Nanobody substitutions against a Legionellaceae stress-response protein

The target is a stress-response A/B barrel domain-containing protein from Legionellaceae, possibly a single domain of it: MINHVVVLKFKLNLAESDINSALNQLGNLQEIIPSIKNFSCGSNCSPEQLNKGFTHAFVMTFDDLKGRDLYLEHPEHKRIATEVLVPMLENGLESVVVIDYQSK

The starting nanobody, numbered sequentially along its chain, is: QVQLQESGGGLVQAGGSLRLSCAASGRTFWIVTMGWFRQAPGTEREFVAAIKPYDGSTYYADSVKGRFTISIDKAKNTVYLQMNSLKPEDTAVYYCAASLGNDIREKVDYWGQGTQVTVSS

Here is the predicted structure of the unmutated complex.
Amino acid sequence: MINHVVVLKFKLNLAESDINSALNQLGNLQEIIPSIKNFSCGSNCSPEQLNKGFTHAFVMTFDDLKGRDLYLEHPEHKRIATEVLVPMLENGLESVVVIDYQSK
Amino acid sequence: QVQLQESGGGLVQAGGSLRLSCAASGRTFWIVTMGWFRQAPGTEREFVAAIKPYDGSTYYADSVKGRFTISIDKAKNTVYLQMNSLKPEDTAVYYCAASLGNDIREKVDYWGQGTQVTVSS
């Protein structure tokens, strides 16, 4: 199982409902990209103050690397990422951290 | 990975014009800012102009404002620098640059190999 973990720094002046709406557009890709097996997202609730200004995260899961690649290259993922998410980020892709890992 | 390929450099008389092109290939859809820097012999590389492919917004170094225009063809992933009213001081190697962030002056993630522009008096 592949875990696609994305941590994001949204602009400070955005309403939480707008951020949630944008992240839900990614989650809705499960309806058209069958390789997405699970999606979760939320705002940082860690008390440790180690978030480095990053405000939200999401996780997608896939059975394998092929399923992950189908998502990454999918036109609707690319459209949502560039037209919805990136404009809401503090500094473009410098406001995104991505880690993909295989579950042990 | 992103590759940047410049073209359009050459020799031109003062007061003349040149148009530089920069074709981007590879994993280009994450590029947030593209632009141009230049380096004359014995100097540091300096910012010239940038454009955000996403919304078309542009910004320029003071030394080229009103003379140079940056533009993009998003379908071709190609950025252009139209250089008008060229001066001998514009003589440099011009580098295409791309950044994953909003301000390319803070960080350049990808560089081209450069194209020579020579402006004779």

Every structure and binding outcome here is a computational prediction, not a measurement.

Is Y54R, in the binder's CDR2, bad news for binding? Prediction: yes, binding suffers relative to the starting design, which is the baseline (the best design so far). An aromatic ring gives way to a flexible, positively charged side chain. Neither design settles into a reliable position on the target, so no contact can be blamed.

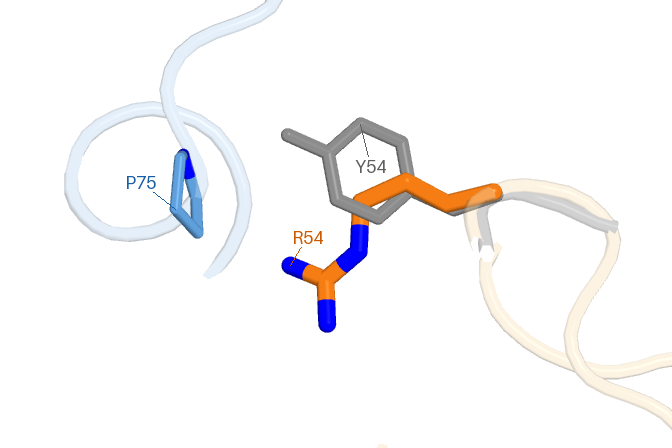
Y54R near target P75, with the earlier binder overlaid on the variant's pose, the old side chain in gray, the new one in orange and target residues in blue. Here and below, any dashes link polar atoms that lie close in one sampled model; some don't hold up in repeat predictions, and the text doesn't count them.

What do F29Q in CDR1 and K107L in CDR3 do to the strength of the complex? Prediction: they weaken it. The binder trades a hydrophobic ring for a polar amide in one loop and a positive charge for a hydrocarbon in the other. Its placement is uncertain before and after, leaving the decline unexplained.

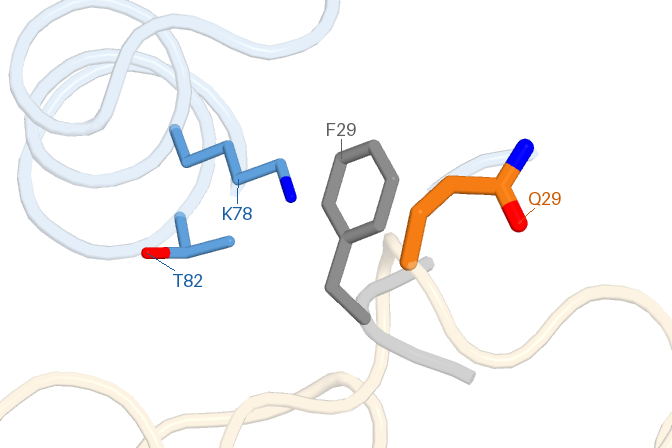
F29Q with target K78 and T82.

Claim: the variant with V32F in CDR1, Y54M in CDR2 and D103K in CDR3 binds better than the baseline. Agree or disagree? Prediction: disagree; it binds worse. The substitutions add bulk, remove a ring and reverse a charge, respectively. With no dependable contacts to compare, none can be singled out.

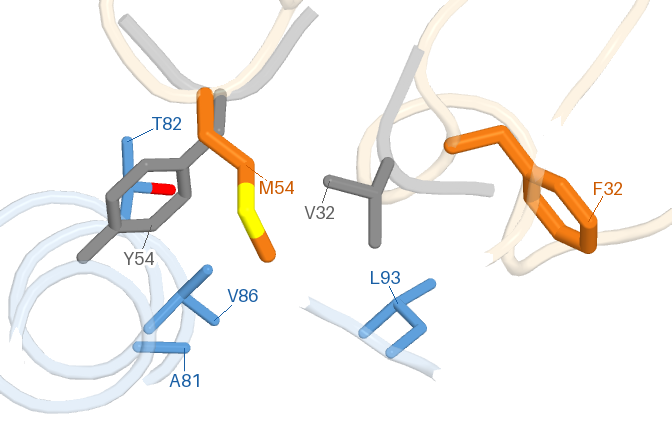
Y54M and V32F with target A81, T82, V86 and L93, the earlier binder overlaid on the variant's pose.

Would the variant with F29Y in CDR1 and L100W and G101N in CDR3 be preferred for engaging the target? Prediction: no, the baseline binds better. Tyrosine adds a hydroxyl, tryptophan adds a large ring system, and asparagine replaces a flexible glycine. The extra opportunities for packing and hydrogen bonding produce no well-defined interface.

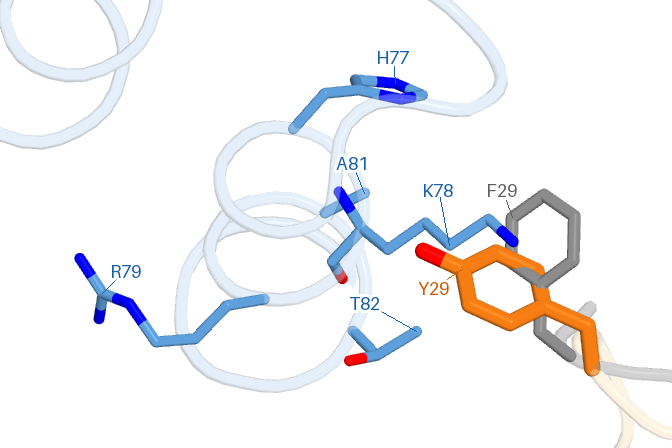
F29Y with target H77, K78, R79, A81 and T82.

Is the N102Q version, changed in CDR3, a better binder than the baseline? Prediction: no, it is a poorer one. Glutamine keeps the amide but holds it one carbon farther from the backbone. As this is the only change, reach may matter at binder position 102, although neither model is firm enough to show why.

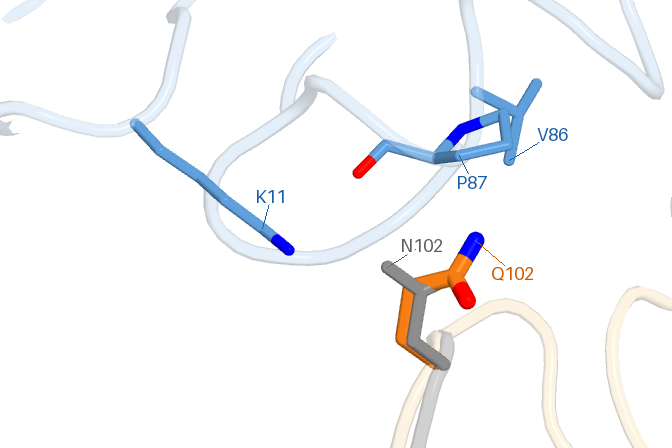
N102Q with target K11, V86 and P87, the earlier binder overlaid on the variant's pose.

With Y54K in CDR2 and G101S and D109N in CDR3, does the binder become less sticky toward the target? Prediction: yes, less sticky. The binder gains a positive charge, loses a negative one and acquires a small hydroxyl side chain in place of glycine. How it docks remains unresolved, so contacts offer no explanation.

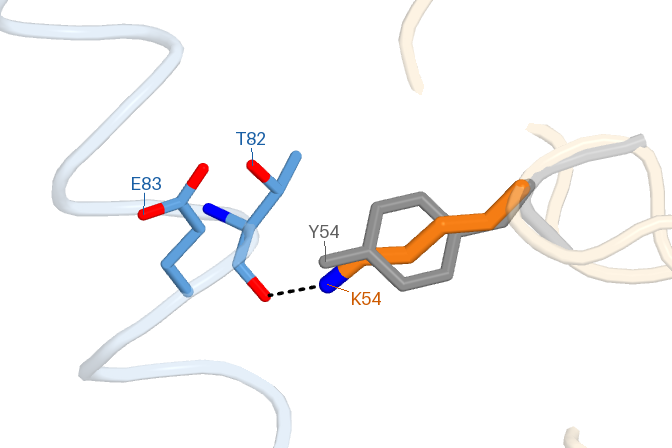
Y54K with target T82 and E83, the earlier binder overlaid on the variant's pose.

Is K107D, in CDR3, bad news for binding? Prediction: no, it is neutral news, and the baseline stays. Reversing a charge would usually matter if that charge held an interface together. Neither the lysine nor the aspartate has an established partner here, so the tie says little about what a well-seated binder needs.

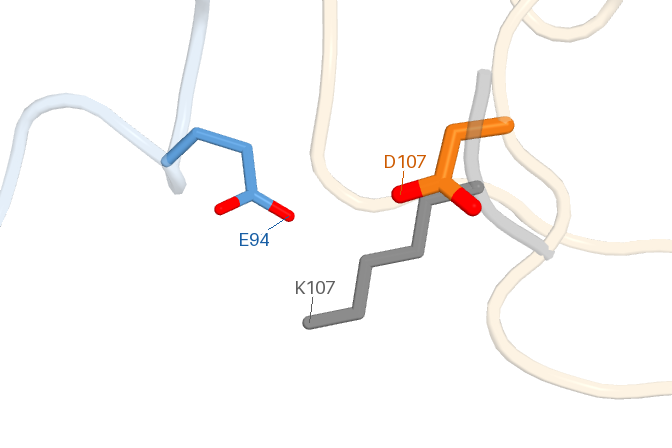
K107D with target E94.

What do Y54K in CDR2 and L100S and G101P in CDR3 do to the strength of the complex? Prediction: they weaken it. Lysine and serine take away hydrophobic surface, while proline restricts the backbone and removes its amide hydrogen. Any of these could contribute, but the poses are too uncertain to tell.

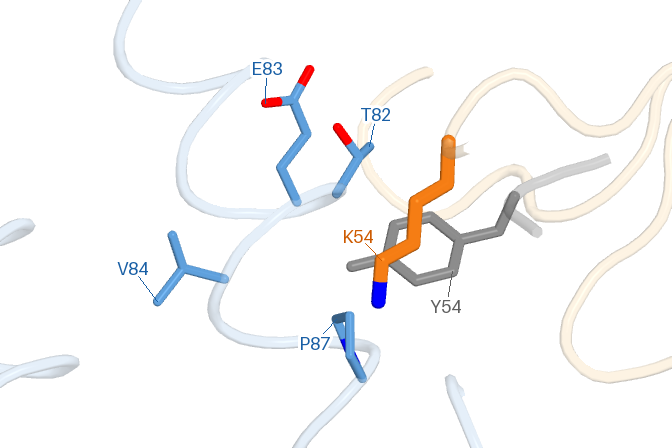
Y54K with target T82, E83, V84 and P87.

Claim: the variant with F29R and V32I, both in CDR1, binds better than the baseline. Agree or disagree? Prediction: disagree; it binds worse. Isoleucine is only one carbon larger than valine, whereas arginine puts a charge where a nonpolar ring was. Even the modest change cannot be assumed harmless, since the two come together and neither has trustworthy contacts.

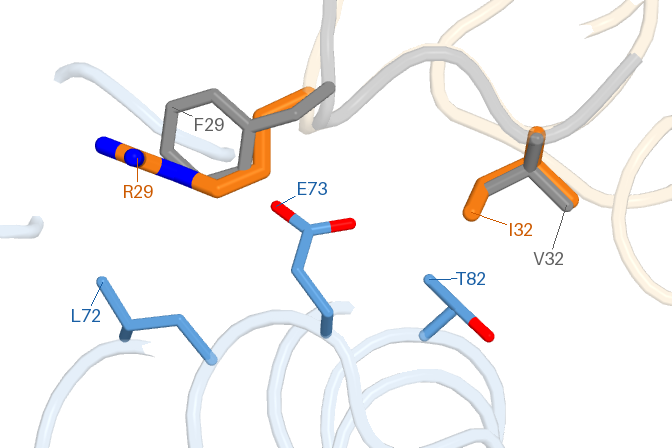
F29R and V32I with target L72, E73 and T82, the earlier binder overlaid on the variant's pose.

Would the variant with F29W and V32L in CDR1 and D103T in CDR3 be preferred for engaging the target? Prediction: no, the baseline binds better. Two hydrophobic side chains grow and a negative charge disappears. The binder still finds no definite site, so the result counts against the combination without identifying a cause.

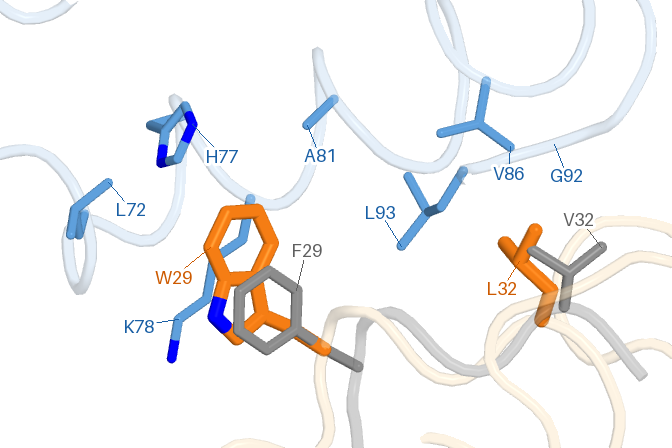
F29W and V32L with target residues including K78, V86 and L93.

Is the version with V32F in CDR1, P53T in CDR2 and L100T in CDR3 a better binder than the baseline? Prediction: no, it is a poorer one. A ring replaces valine, the proline's backbone constraint is released, and leucine becomes smaller and more polar. The models again supply no credible contacts to account for this.

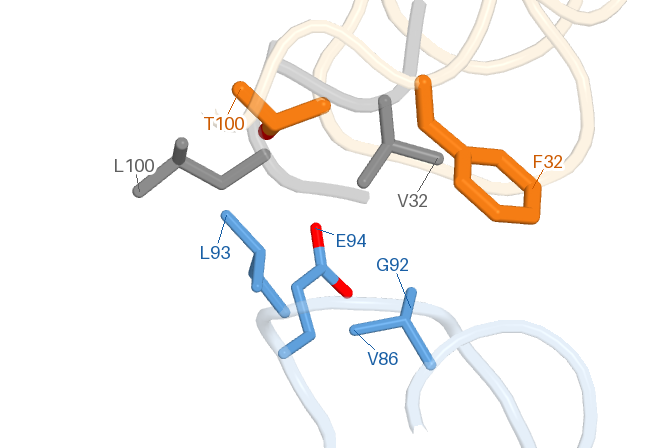
V32F and L100T with target V86, G92, L93 and E94.

With F29L and W30V in CDR1 and Y54R in CDR2, does the binder become less sticky toward the target? Prediction: yes, less sticky. Three aromatic side chains go at once, and the pose stays ambiguous. Y54R is already predicted to be unfavorable alone, so the CDR1 substitutions need not be responsible.

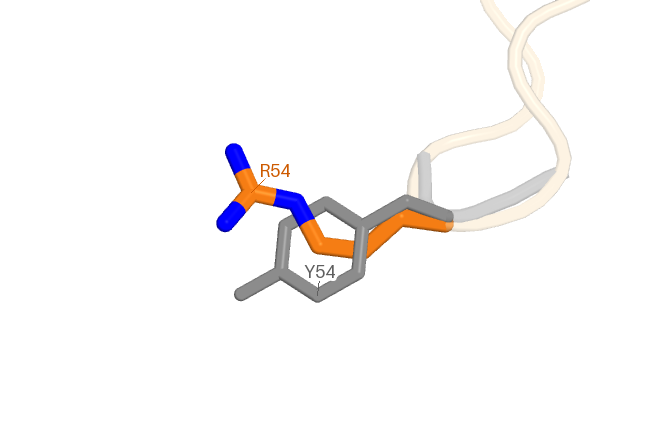
Y54R, with the earlier binder overlaid on the variant's pose and no target residue near enough to draw.

Is L100R, in CDR3, bad news for binding? Prediction: no, it is good news: binding rises, and this variant becomes the baseline. The leucine design has no settled position, but now the backbone of binder R100 hydrogen bonds to the backbone of target L93. That bond does not itself require arginine, so the side chain presumably helps indirectly, perhaps by bringing positive charge near the target's acidic E94. Tryptophan, serine and threonine, each tried here in combination, offer no such charge.

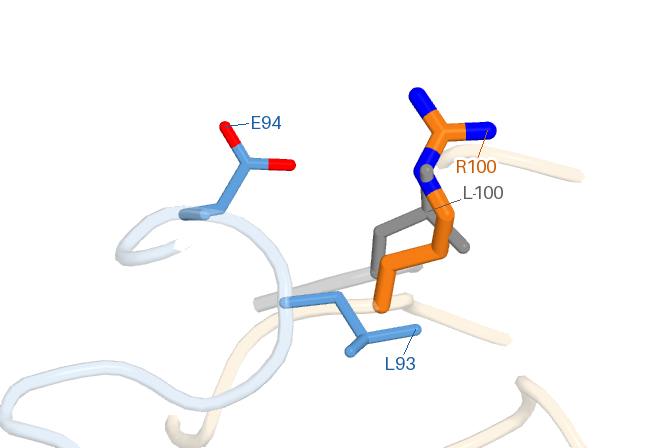
L100R with target L93 and E94.

What do Y54D in CDR2 and K107Y in CDR3 do to the strength of the complex? Prediction: they weaken it greatly. In the baseline, binder Y54 rests against target T82, and binder K107 forms a salt bridge with target E94. Aspartate lacks the ring's packing surface, and tyrosine lacks the lysine's charge. The variant has no reliable pose, and either loss could be behind that.

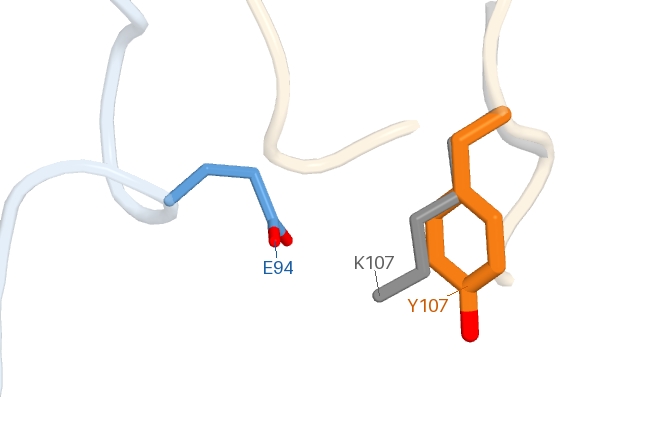
K107Y with target E94, the variant overlaid on the baseline's pose.

Claim: the variant with F29V and W30F in CDR1 and Y54V in CDR2 binds better than the baseline. Agree or disagree? Prediction: disagree; it binds far worse. In the baseline, binder F29 lies against target K78 and T82, binder W30 against target L93, and binder Y54 against target T82. All three side chains shrink, and the defined binding mode is lost. Giving up so much packing surface on the target's helices at once is a plausible cause.

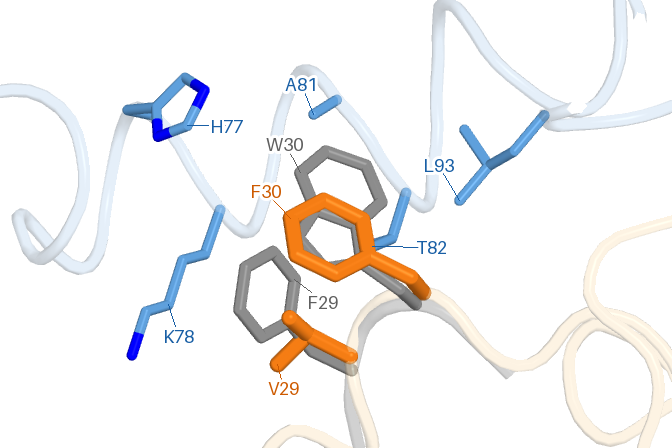
W30F and F29V with target H77, K78, A81, T82 and L93, the variant overlaid on the baseline's pose.

Would the variant with Y54F in CDR2 and G101Y and N102K in CDR3 be preferred for engaging the target? Prediction: no, the baseline binds far better. There, binder N102 hydrogen bonds to the backbone of target E90 and G92, while also packing against target N91 and bonding to it through its own backbone. Binder G101 only grazes target N91 and E94, and binder Y54 leans on target T82.

The variant cannot be placed with confidence. Lysine probably cannot reproduce the short amide's fit to this target loop, in keeping with the N102Q result. Crowding at binder position 101 or loss of the hydroxyl at 54 may also contribute.

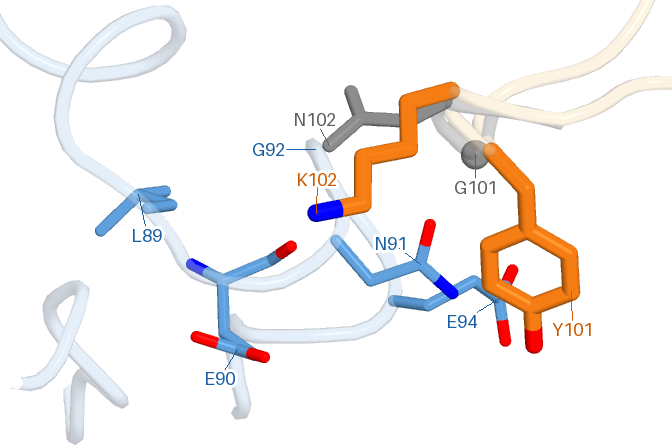
N102K and G101Y with target L89, E90, N91, G92 and E94, the variant overlaid on the baseline's pose.

Is the version with G101L and E106S, both in CDR3, a better binder than the baseline? Prediction: no, it is a poorer one. Where glycine only brushes target N91 and E94, leucine presses against E94. Binder position 106 has no lasting target contact either way. Meanwhile, binder K107 loses its salt bridge to target E94, and binder D109 no longer sits near that like charge. The loop seems to shift, and the added packing and eased repulsion apparently do not make up for what is lost.

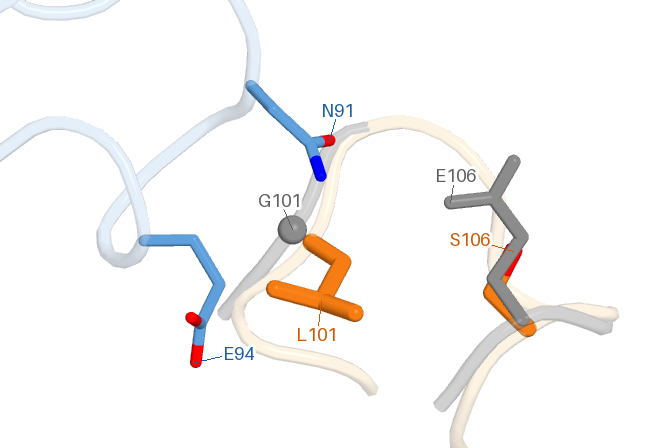
G101L and E106S with target N91 and E94.

With W30L in CDR1 and D109H in CDR3, does the binder become less sticky toward the target? Prediction: no, it becomes stickier, and both substitutions enter the baseline alongside L100R. Binder D109 holds a negative charge close to target E94, whereas histidine hydrogen bonds to that glutamate and packs against it. Binder R100 also gains a salt bridge to target E94 as binder K107 loses its own. At binder position 30, the tryptophan's packing on target L93 dwindles to a light touch from leucine. Better pairing around E94 is the likelier source of the gain, though neither substitution is tested alone.

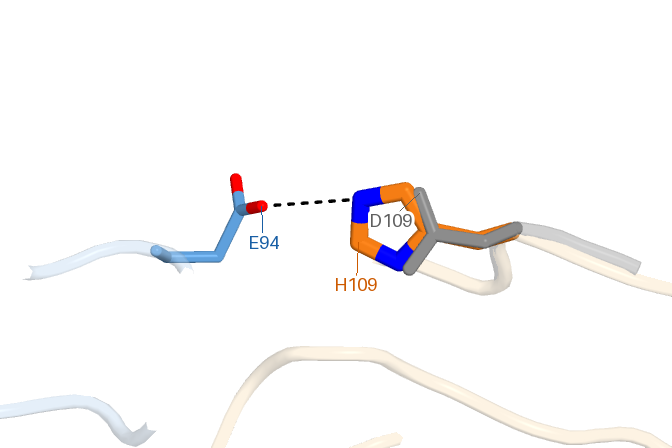
D109H with target E94.

Are F29W and T33A in CDR1 and K52L in CDR2 bad news for binding? Prediction: no, binding rises sharply, and all three are kept. In the current baseline, binder F29 only skims target T82 and L93. Tryptophan instead lies against target E73 and K78, where its broad ring can cover the hydrocarbon portions of those charged side chains. Binder L30 now packs against target L93 too.

Binder positions 33 and 52 make no steady target contact before or after, though they might influence loop shape. The credit belongs to the group, especially as F29W also appears in an earlier combination predicted to bind worse.

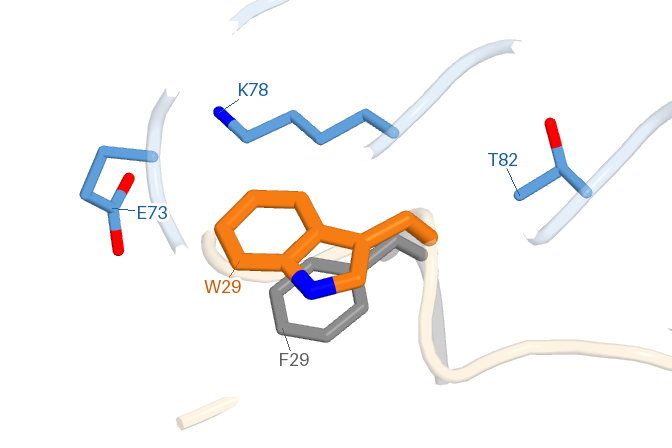
F29W with target E73, K78 and T82.

The best design overall carries F29W, W30L, T33A, K52L, L100R and D109H. It is predicted to bind far better than the start, with a confidently modelled interface: QVQLQESGGGLVQAGGSLRLSCAASGRTWLIVAMGWFRQAPGTEREFVAAILPYDGSTYYADSVKGRFTISIDKAKNTVYLQMNSLKPEDTAVYYCAASRGNDIREKVHYWGQGTQVTVSS

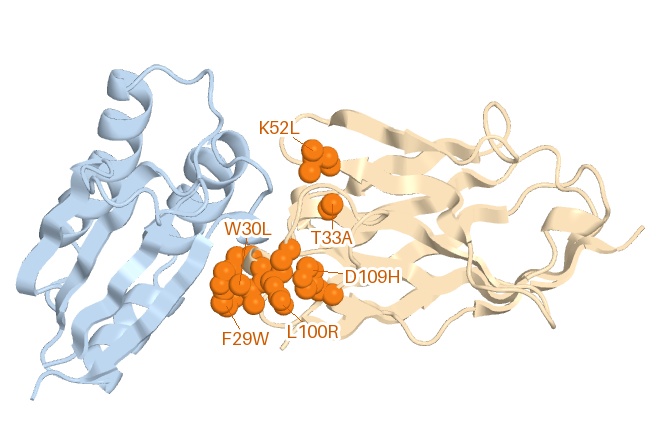
The whole final complex, with the target in pale blue, the binder in pale orange and side chains that differ from the start as orange spheres.

Against this target, the predictions favor hydrophobic packing on the helices. That means a broad aromatic at binder position 29 against target E73 and K78, leucine at 30 against target L93, and valine at 32 against target V86, G92 and L93. They also favor tyrosine at binder position 54, which in the final model packs on target V86 and P87 and hydrogen bonds to target K11.

In CDR3, they favor arginine at 100, pairing with target E94 while its backbone bonds to target L93, and histidine at 109 as another partner for E94. Asparagine at 102 suits the target's loop from E90 to G92, with glycine kept at 101.

The predictions argue against placing an acidic side chain beside target E94, lengthening binder N102, or shrinking several packing residues together. Every variant that replaces binder V32, Y54 or G101 is also predicted to bind worse, although among these only Y54R is tested alone.